# Reshaping a nanobody's interface with a Brumimicrobium protein

The starting design was a 121-residue nanobody (VHH), modelled with all three CDRs and part of its framework against a largely hydrophobic patch of the target. That target was orotate phosphoribosyltransferase from Brumimicrobium, or possibly one domain of it. All structures and outcomes here are computational predictions, not measured in any experiment.

Target sequence: MKIKSEKTVVNADVKSVFNFISDTRNLEQLLPENEVKDFQGSEKDCSFKVQGGIVISLEQKELIPTQEIKMTSGSKSPFPFKLSVHLEDKDGKTEGYIAFDGEVNAFLKMMVKKPLTNLFNHMTERMTTVFADQK

Starting nanobody: EVQLVESGGGLVQAGGFLRLSCELRGSTLDNAFMAWFRQAPGKEREFVAGMWVGKPYREFVKGRFTISRDNAKSTVYLQMSSLKPEDTAIYFCARVVFLGISSKDYLRFYWGRGTQVTVSS

In silico complex, binder last:
């Protein structure tokens, strides 16, 4: 199952956006407060609960400075997946999106694809808000 | 022990309706994905409808039936309308639980015994 969020443009330079996302504690600010609970994070790992009490955990695996933050599913996640944040300089601003690749059967895909797509779109929209408040 | 008890099946004429009930005993509906499957003679069990019963509520329906819940009664319903002979099957309730990445299977299904629905022409 592959998901790609919608692209968004953040009114901040790509280095600032990259540094923000490279600390997994900051991901809490991107999550929808009414649909996510029990966030726990460190610099390189985080976990939180989504619908159904399902725990999602993320582990930072690779940083490609100013371009990409690569993460993988942690041991508490419901299924194996990769998640990456892609960033590109756009005339002094940042264009970003989230890419997700998870190994799921047809039934599990039906349950989670739309909720996950909505989550990733929300996260990219939240990036614009976080940096707008700083300016 | 957690049990799923289906009821509300029976014989109905084409064009009629039924409401199937699935009572969850020994637990509550909170944080669950509850589903209805059906199995016609000689066919594989197929998904009919399901829902996330916690917030946000989310329904998945493959057809003209509807699914709902009553958390106070720990019960999930399948509302079946405009029934056709092709809807004749055993209808099963299921609770779907995530076992996580470290298990051989990511999901576990807990099944009820099923309730027979027979639609006459």
């Amino acid at each position: 199952m592959k998901i790609k969020s919608e692209k968004t443009v953040v009114n901040a330079d790509v280095k600032s956006v990259f540094n923000f996302i490279s600390d997994t504690r900051n991901l809490e600010q991107l999550l929808p407060e009414n649909e996510v609970k029990d966030f726990q994070g460190s610099e390189k790992d985080c976990s939180f609960k989504v619908q159904g009490g399902i725990v999602i955990s993320l582990e930072q695996k690779e940083l490609i400075p100013t371009q990409e933050i690569k993460m993988t599913s942690g041991s508490k996640s419901p299924f194996p997946f990769k998640l990456s944040v892609h960033l590109e300089d756009k005339d002094g601003k940042t264009e970003g999106y989230i890419a997700f690749d998870g190994e799921v059967n047809a039934f599990l895909k039906m349950m989670v694809k739309k909720p996950l797509t909505n989550l990733f779109n929300h996260m990219t929209e939240r990036m614009t808000t976080v940096f707008a408040d700083q300016k | 022990e957690v049990q799923l008890v289906e009821s509300g099946g029976g014989l109905v004429q084409a064009g009629g309706f039924l409401r199937l009930s699935c009572e969850l005993r020994g637990s509550t509906l909170d944080n669950a994905f509850m589903a209805w499957f059906r199995q016609a003679p000689g066919k594989e069990r197929e998904f009919v409808a399901g829902m996330w019963v916690g917030k946000p509520y989310r329904e998945f329906v493959k057809g003209r039936f509807t699914i709902s819940r009553d958390n106070a009664k720990s019960t999930v319903y399948l509302q079946m309308s405009s029934l056709k002979p092709e809807d004749t099957a055993i209808y099963f309730c299921a609770r779907v639980v995530f076992l996580g990445i470290s298990s051989k299977d990511y999901l576990r299904f807990y099944w009820g015994r099923g309730t027979q629905v027979t639609v006459s022409s």

Numbering runs sequentially along each chain, without an antibody scheme. Residues belong to the nanobody unless marked as the target's.

Framework residues F37, F47 and F60 lay against the helical stretch carrying target F107, M110 and M111. CDR1 and CDR2 reached the loop at target Q51 and G52, while CDR3 extended from the helix to a second loop, target S75 to P80.

## CDR2 and CDR3 between the target's loops

The first mutant was W52Y/I101A/L107E. W52 had rested on target Q51, G52, I54 and M111, and L107 on target F107. I101 had touched target S75, F79 and P80, with a backbone hydrogen bond to target S77. The calculation disfavored this mutant and gave it no reliable pose. Two smaller side chains and a new charge arrived together, so no single edit could be blamed.

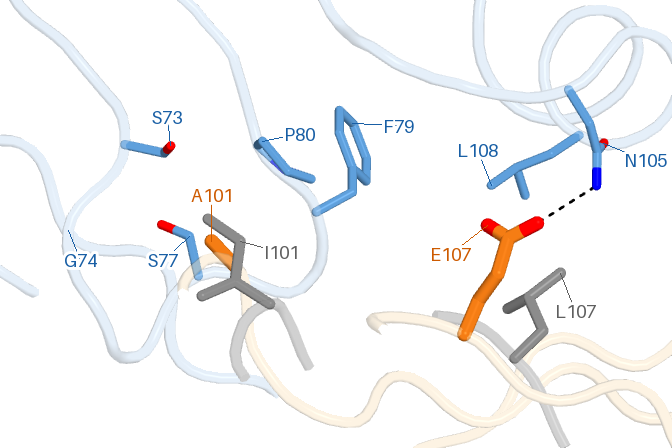
I101A and L107E near target S77, F79, N105 and L108, with old side chains gray, new ones orange and target residues blue. These views use one predicted model apiece and draw its polar contacts as dashes; the text counts only contacts that most of the models share.

F98S/Y106F changed two CDR3 aromatics. F98 had contacted target I54, L108 and M111, and Y106 had lain on target F79 and P80. Predicted binding was reduced, and the complex could not be modelled with confidence. Serine probably left a gap in a hydrophobic spot, though the lost tyrosine hydroxyl may also have mattered.

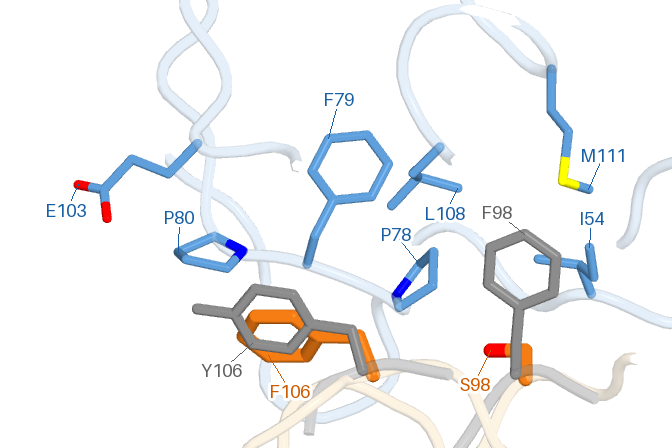
F98S and Y106F with target I54, F79, P80, L108 and M111.

W52Y/I101A revisited the tryptophan beside target Q51 and the isoleucine on the target S75 loop, this time keeping L107. It was a better predicted binder and became the best design so far. The pose shifted: Y52 met target G52 and G53, and A101 made backbone hydrogen bonds to both target S75 and S77. F33 gained target I54, while P56 lost its hydrogen bond to target Q51 and L107 left target F107. The small alanine plausibly let the two backbones approach, although its effect was not separated from that of Y52.

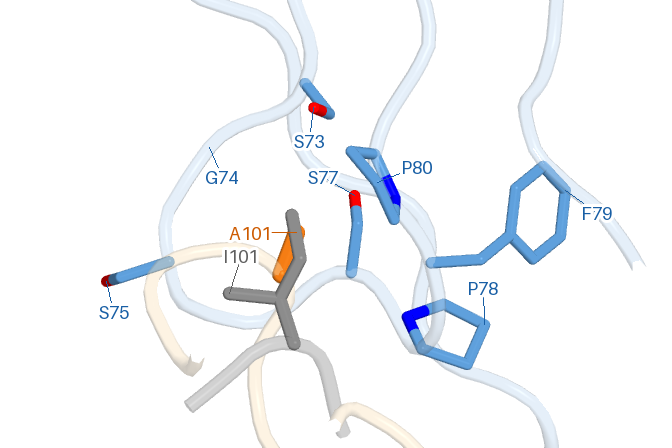
I101A beside the target loop containing S75, S77, F79 and P80.

On this new background came G54N/L107E. G54 had no consistent target contact, and L107 now only grazed target N105. The calculation favored the pair, and both edits were kept. In another shift of pose, N54 hydrogen-bonded to the backbone of target M111 and touched target P115. E107 hydrogen-bonded to target N105 and lay against target L108, and N31 gained a hydrogen bond to target Q51.

Two underused positions had apparently found polar partners. Because L107E alone distinguished the disfavored first mutant from W52Y/I101A, the glutamate's value seemed to depend on having N54 as well.

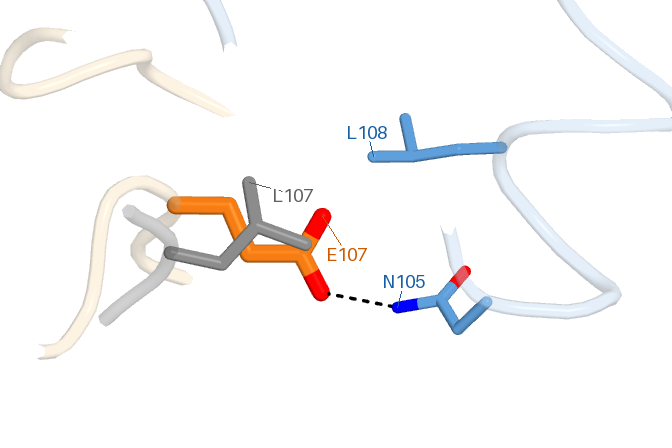
L107E next to target N105 and L108.

## CDR1 and CDR2 around target Q51

Y52F/V53L/F98N followed. Y52 had been hydrogen-bonded to the backbone of target Q51, V53 had touched target Q51 and P115, and F98 had sat among target I54, P78 and L108. This mutant was predicted to bind far more weakly, with no dependable pose. Removing the tyrosine hydroxyl and putting an amide in a hydrophobic site were both plausible causes.

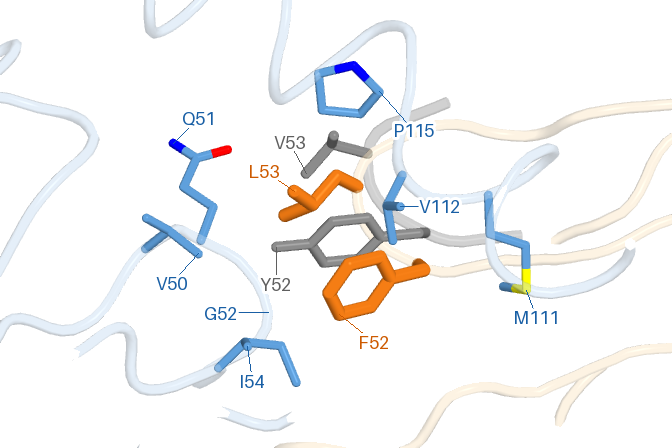
Y52F and V53L near target Q51, I54 and P115.

In CDR1, N31S/A32Q replaced the asparagine bonded to target Q51 and an alanine that brushed target G52. The result was a poorer predicted binder. S31 touched target G52 in place of Q51, Q32 found no stable partner, and A101 lost its backbone bond to target S75. The shorter serine may have held the target's loop less well.

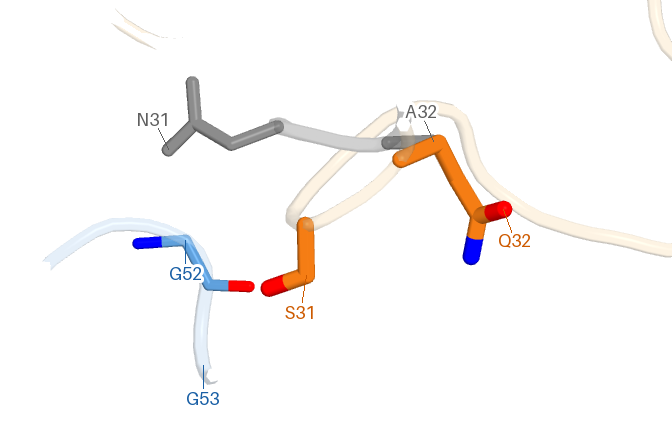
N31S and A32Q near target G52 and G53, with the old binder overlaid on the new pose.

V53F/Y57A/F98Y altered the valine on target Q51 and P115, a tyrosine at the fringe of target M110, and the phenylalanine against target I54, P78 and L108. Predicted binding fell sharply, and no trustworthy pose emerged. A ring at 53 or an added hydroxyl at 98 might have crowded the interface, and losing Y57 could have unsettled CDR2.

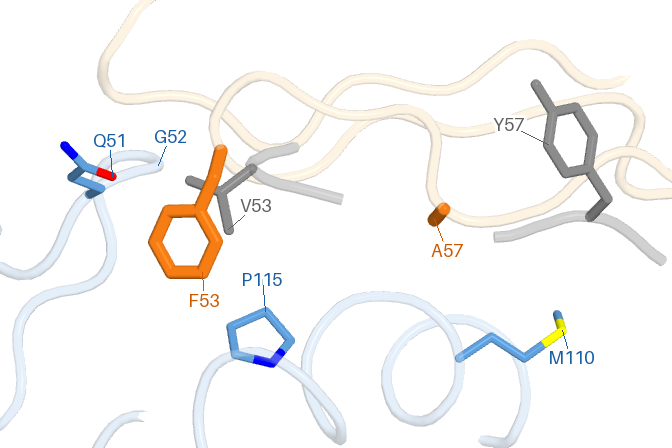
V53F and Y57A with target Q51, M110 and P115.

The next mutant was A35V/Y52I/E107Q. A35 had touched target F107, while Y52 and E107 had hydrogen-bonded to target Q51 and N105, respectively. It was strongly disfavored by the calculation, which could not place it with confidence. Isoleucine has no side-chain hydrogen-bonding group, and valine may have been too bulky beside the target's ring. The cost of neutralizing E107 could not be separated from these.

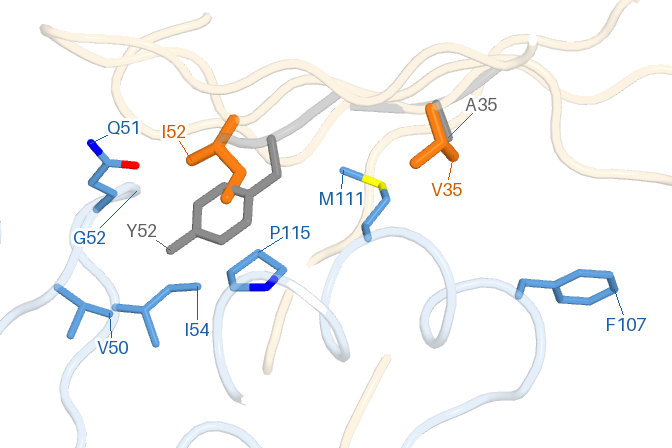
Y52I and A35V with target Q51, I54 and F107.

V53L/R108Y/F109H changed V53, on target Q51 and P115, along with R108, which had no lasting contact, and F109, on target F107. Predicted binding improved, making this the best design so far. L53 and H109 kept their predecessors' partners, Y108 stayed off the target, and Y52 gained target P115. Leucine may have filled its space better, but such similar contacts did not really explain the gain. The result did suggest that V53L had not been the main trouble in Y52F/V53L/F98N.

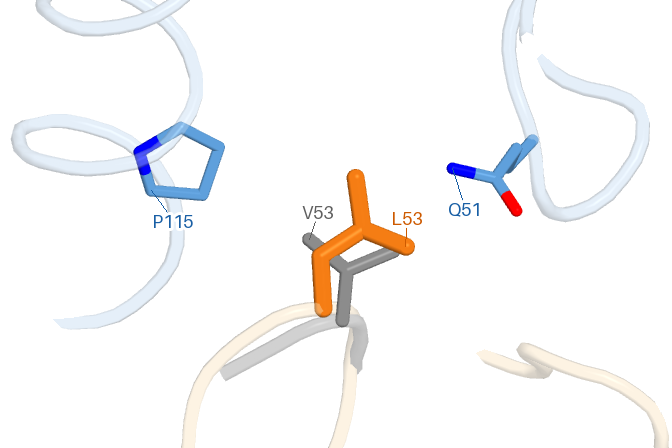
V53L beside target Q51 and P115.

## Along the target helix and its neighboring loops

G50S/G100A added side chains to two glycines, G50 having just reached target M111 and G100 having skimmed target S75 and S77. The mutant was a much poorer predicted binder and lacked a credible pose. Glycine allows close approach and unusual backbone angles, and either property may have been needed here.

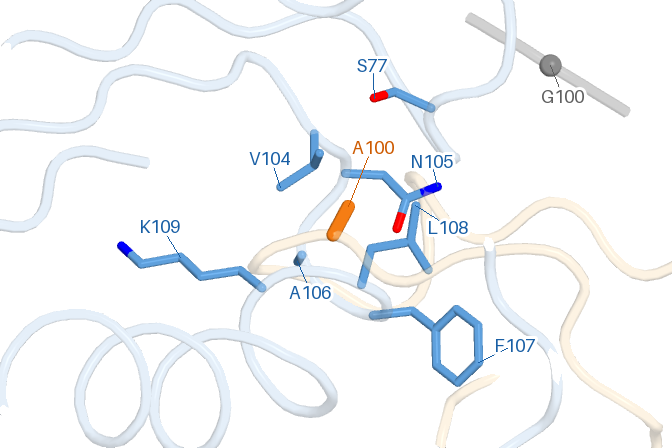
G100A near target S77, N105 and L108, with the variant overlaid on the earlier design's pose.

Y52R/N54K put positive charges where Y52 had bonded to the backbone of target Q51 and N54 to that of target M111. Predicted binding was greatly reduced, and the placement was uncertain. Long, flexible cations probably could not reproduce those bonds, and nearby target K114 may have repelled them.

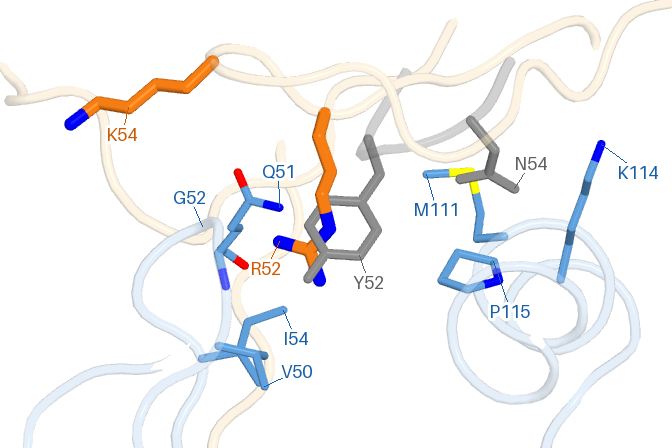
Y52R and N54K near target Q51, M111, K114 and P115, with the variant overlaid on the earlier design's pose.

L29I/N31S/A32Q returned to CDR1, where only N31 of the three had a steady partner, target Q51. The calculation disfavored it. None of the new residues held a contact, so losing the hydrogen bond to target Q51 was a possible cause.

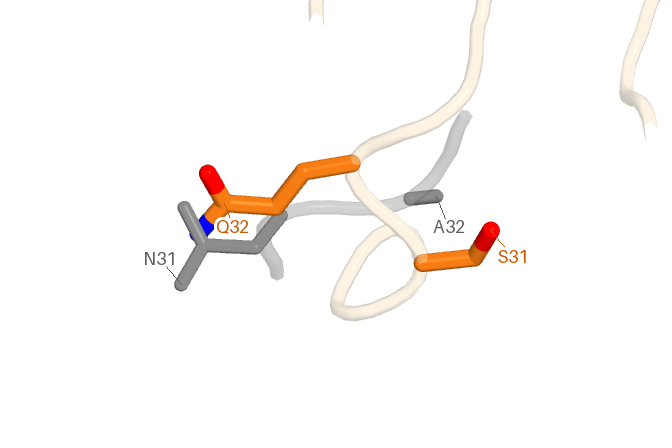
N31S and A32Q, with the old binder overlaid on the new pose and no target residue near enough to draw.

N31S/A32Q/P56A combined the same CDR1 pair with an edit to the proline resting on target M110 and M111. This mutant was predicted to bind more weakly. Here S31 did keep the hydrogen bond to target Q51, and A56 kept both methionines. Y106 gained target L108, but F47, Y52 and H109 lost target M111, P115 and F107, respectively. A looser fit along the helix seemed likelier than a missing bond at 31, which therefore could not explain every N31S result.

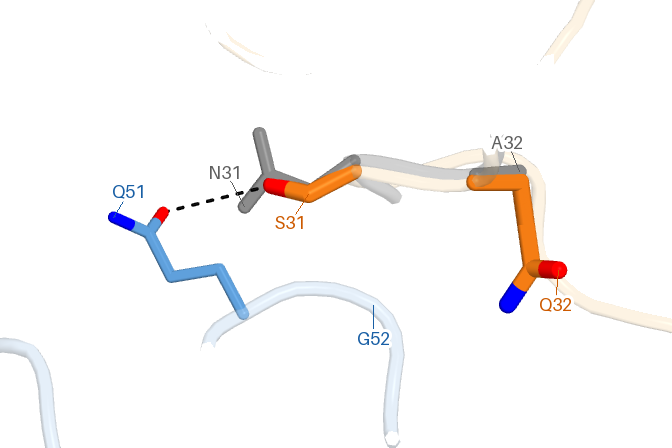
N31S and A32Q beside target Q51 and G52.

V96I/E107L edited two neighbors of target F107, of which E107 had also touched target L108 and bonded to target N105. It was heavily disfavored by the calculation and yielded no convincing pose. Leucine could not keep that hydrogen bond, and isoleucine's extra carbon may have crowded the target's ring.

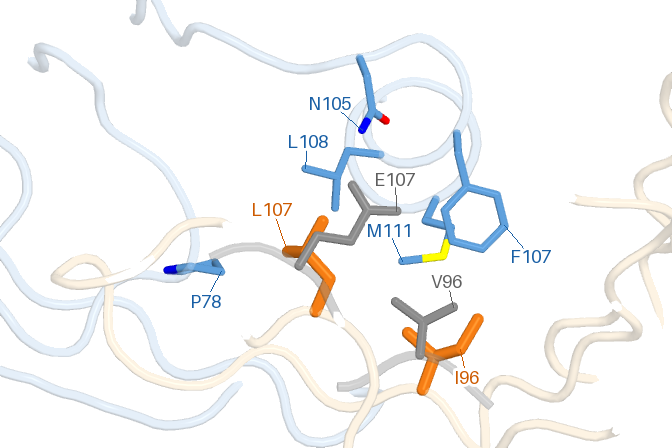
E107L and V96I around target N105, F107 and L108.

In A32Q/F33L/K55T, neither A32 nor K55 had held a steady contact, whereas F33 had touched target I54, L108, M111 and V112. The mutant was predicted to bind more tightly and became the best design so far. L33 retained only target M111, Q32 brushed target G52, and T55 stayed clear. Y52 lost target I54, but N54 added a hydrogen bond to the backbone of target M110. The smaller leucine may have let CDR2 settle against the helix, though no edit was tested alone. A32Q was evidently tolerable in this company, which pointed suspicion at N31S in the earlier CDR1 mutants.

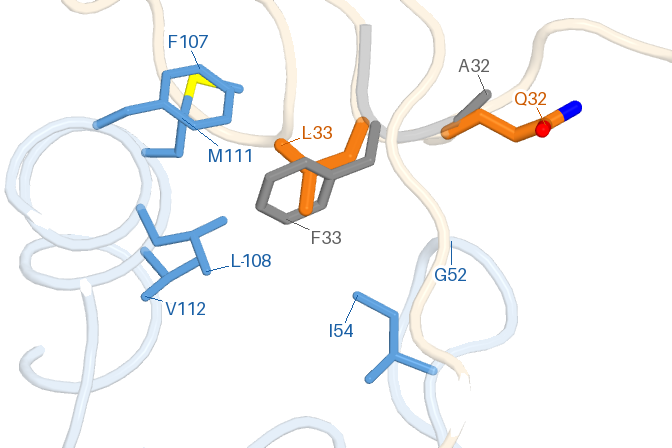
F33L and A32Q with target G52, I54, L108, M111 and V112.

L53M/P56F/E107Y replaced the leucine on target Q51 and P115, the proline on target M110 and M111, and the glutamate bonded to target N105. Predicted binding dropped steeply, with no well-defined pose. The two new rings may have been too large, and both the proline's rigidity and the carboxylate were gone.

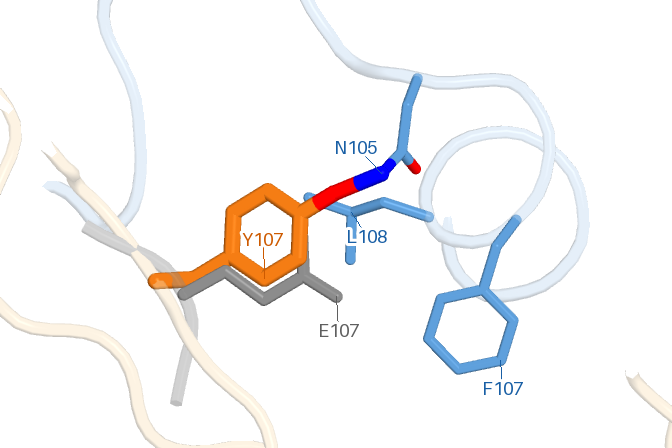
E107Y near target N105, F107 and L108.

## The resulting interface

The best design overall carried A32Q/F33L/W52Y/V53L/G54N/K55T/I101A/L107E/R108Y/F109H. It was a far better predicted binder than the start, with a confidently modelled interface.

Final nanobody: EVQLVESGGGLVQAGGFLRLSCELRGSTLDNQLMAWFRQAPGKEREFVAGMYLNTPYREFVKGRFTISRDNAKSTVYLQMSSLKPEDTAIYFCARVVFLGASSKDYEYHYWGRGTQVTVSS

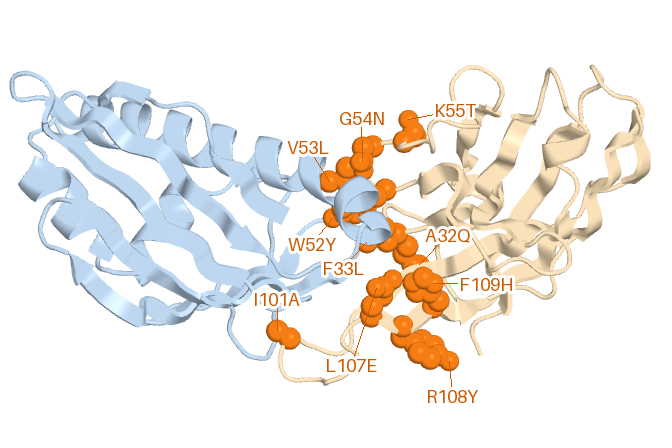
The whole final complex, with the target pale blue, the nanobody pale orange and side chains that differ from the start as orange spheres.

The predictions favored a close-fitting, mostly hydrophobic cradle for target F107, M110 and M111, built from L33, A35, F37, F47, P56, V96 and H109. They also favored F98 against target I54, P78 and L108, a medium aliphatic residue at 53 beside target P115, and Y106 over target F79 and P80.

Around that core, the preferred designs had well-placed hydrogen bonds. N31 and Y52 engaged target Q51, N54 bonded to the backbone of target M110 and M111, and E107 reached target N105 when N54 was also present. A small residue at 101 accompanied backbone pairing with target S75 and S77.

The calculations disfavored mutants with more polar residues at 98, positive charges at 52 and 54, serine at 31, side chains at G50 and G100, extra bulk at 35, 56 or 96, or a replacement for E107 once it was established. Since every mutant combined edits, these are predicted preferences of combinations, and less certain for any one position.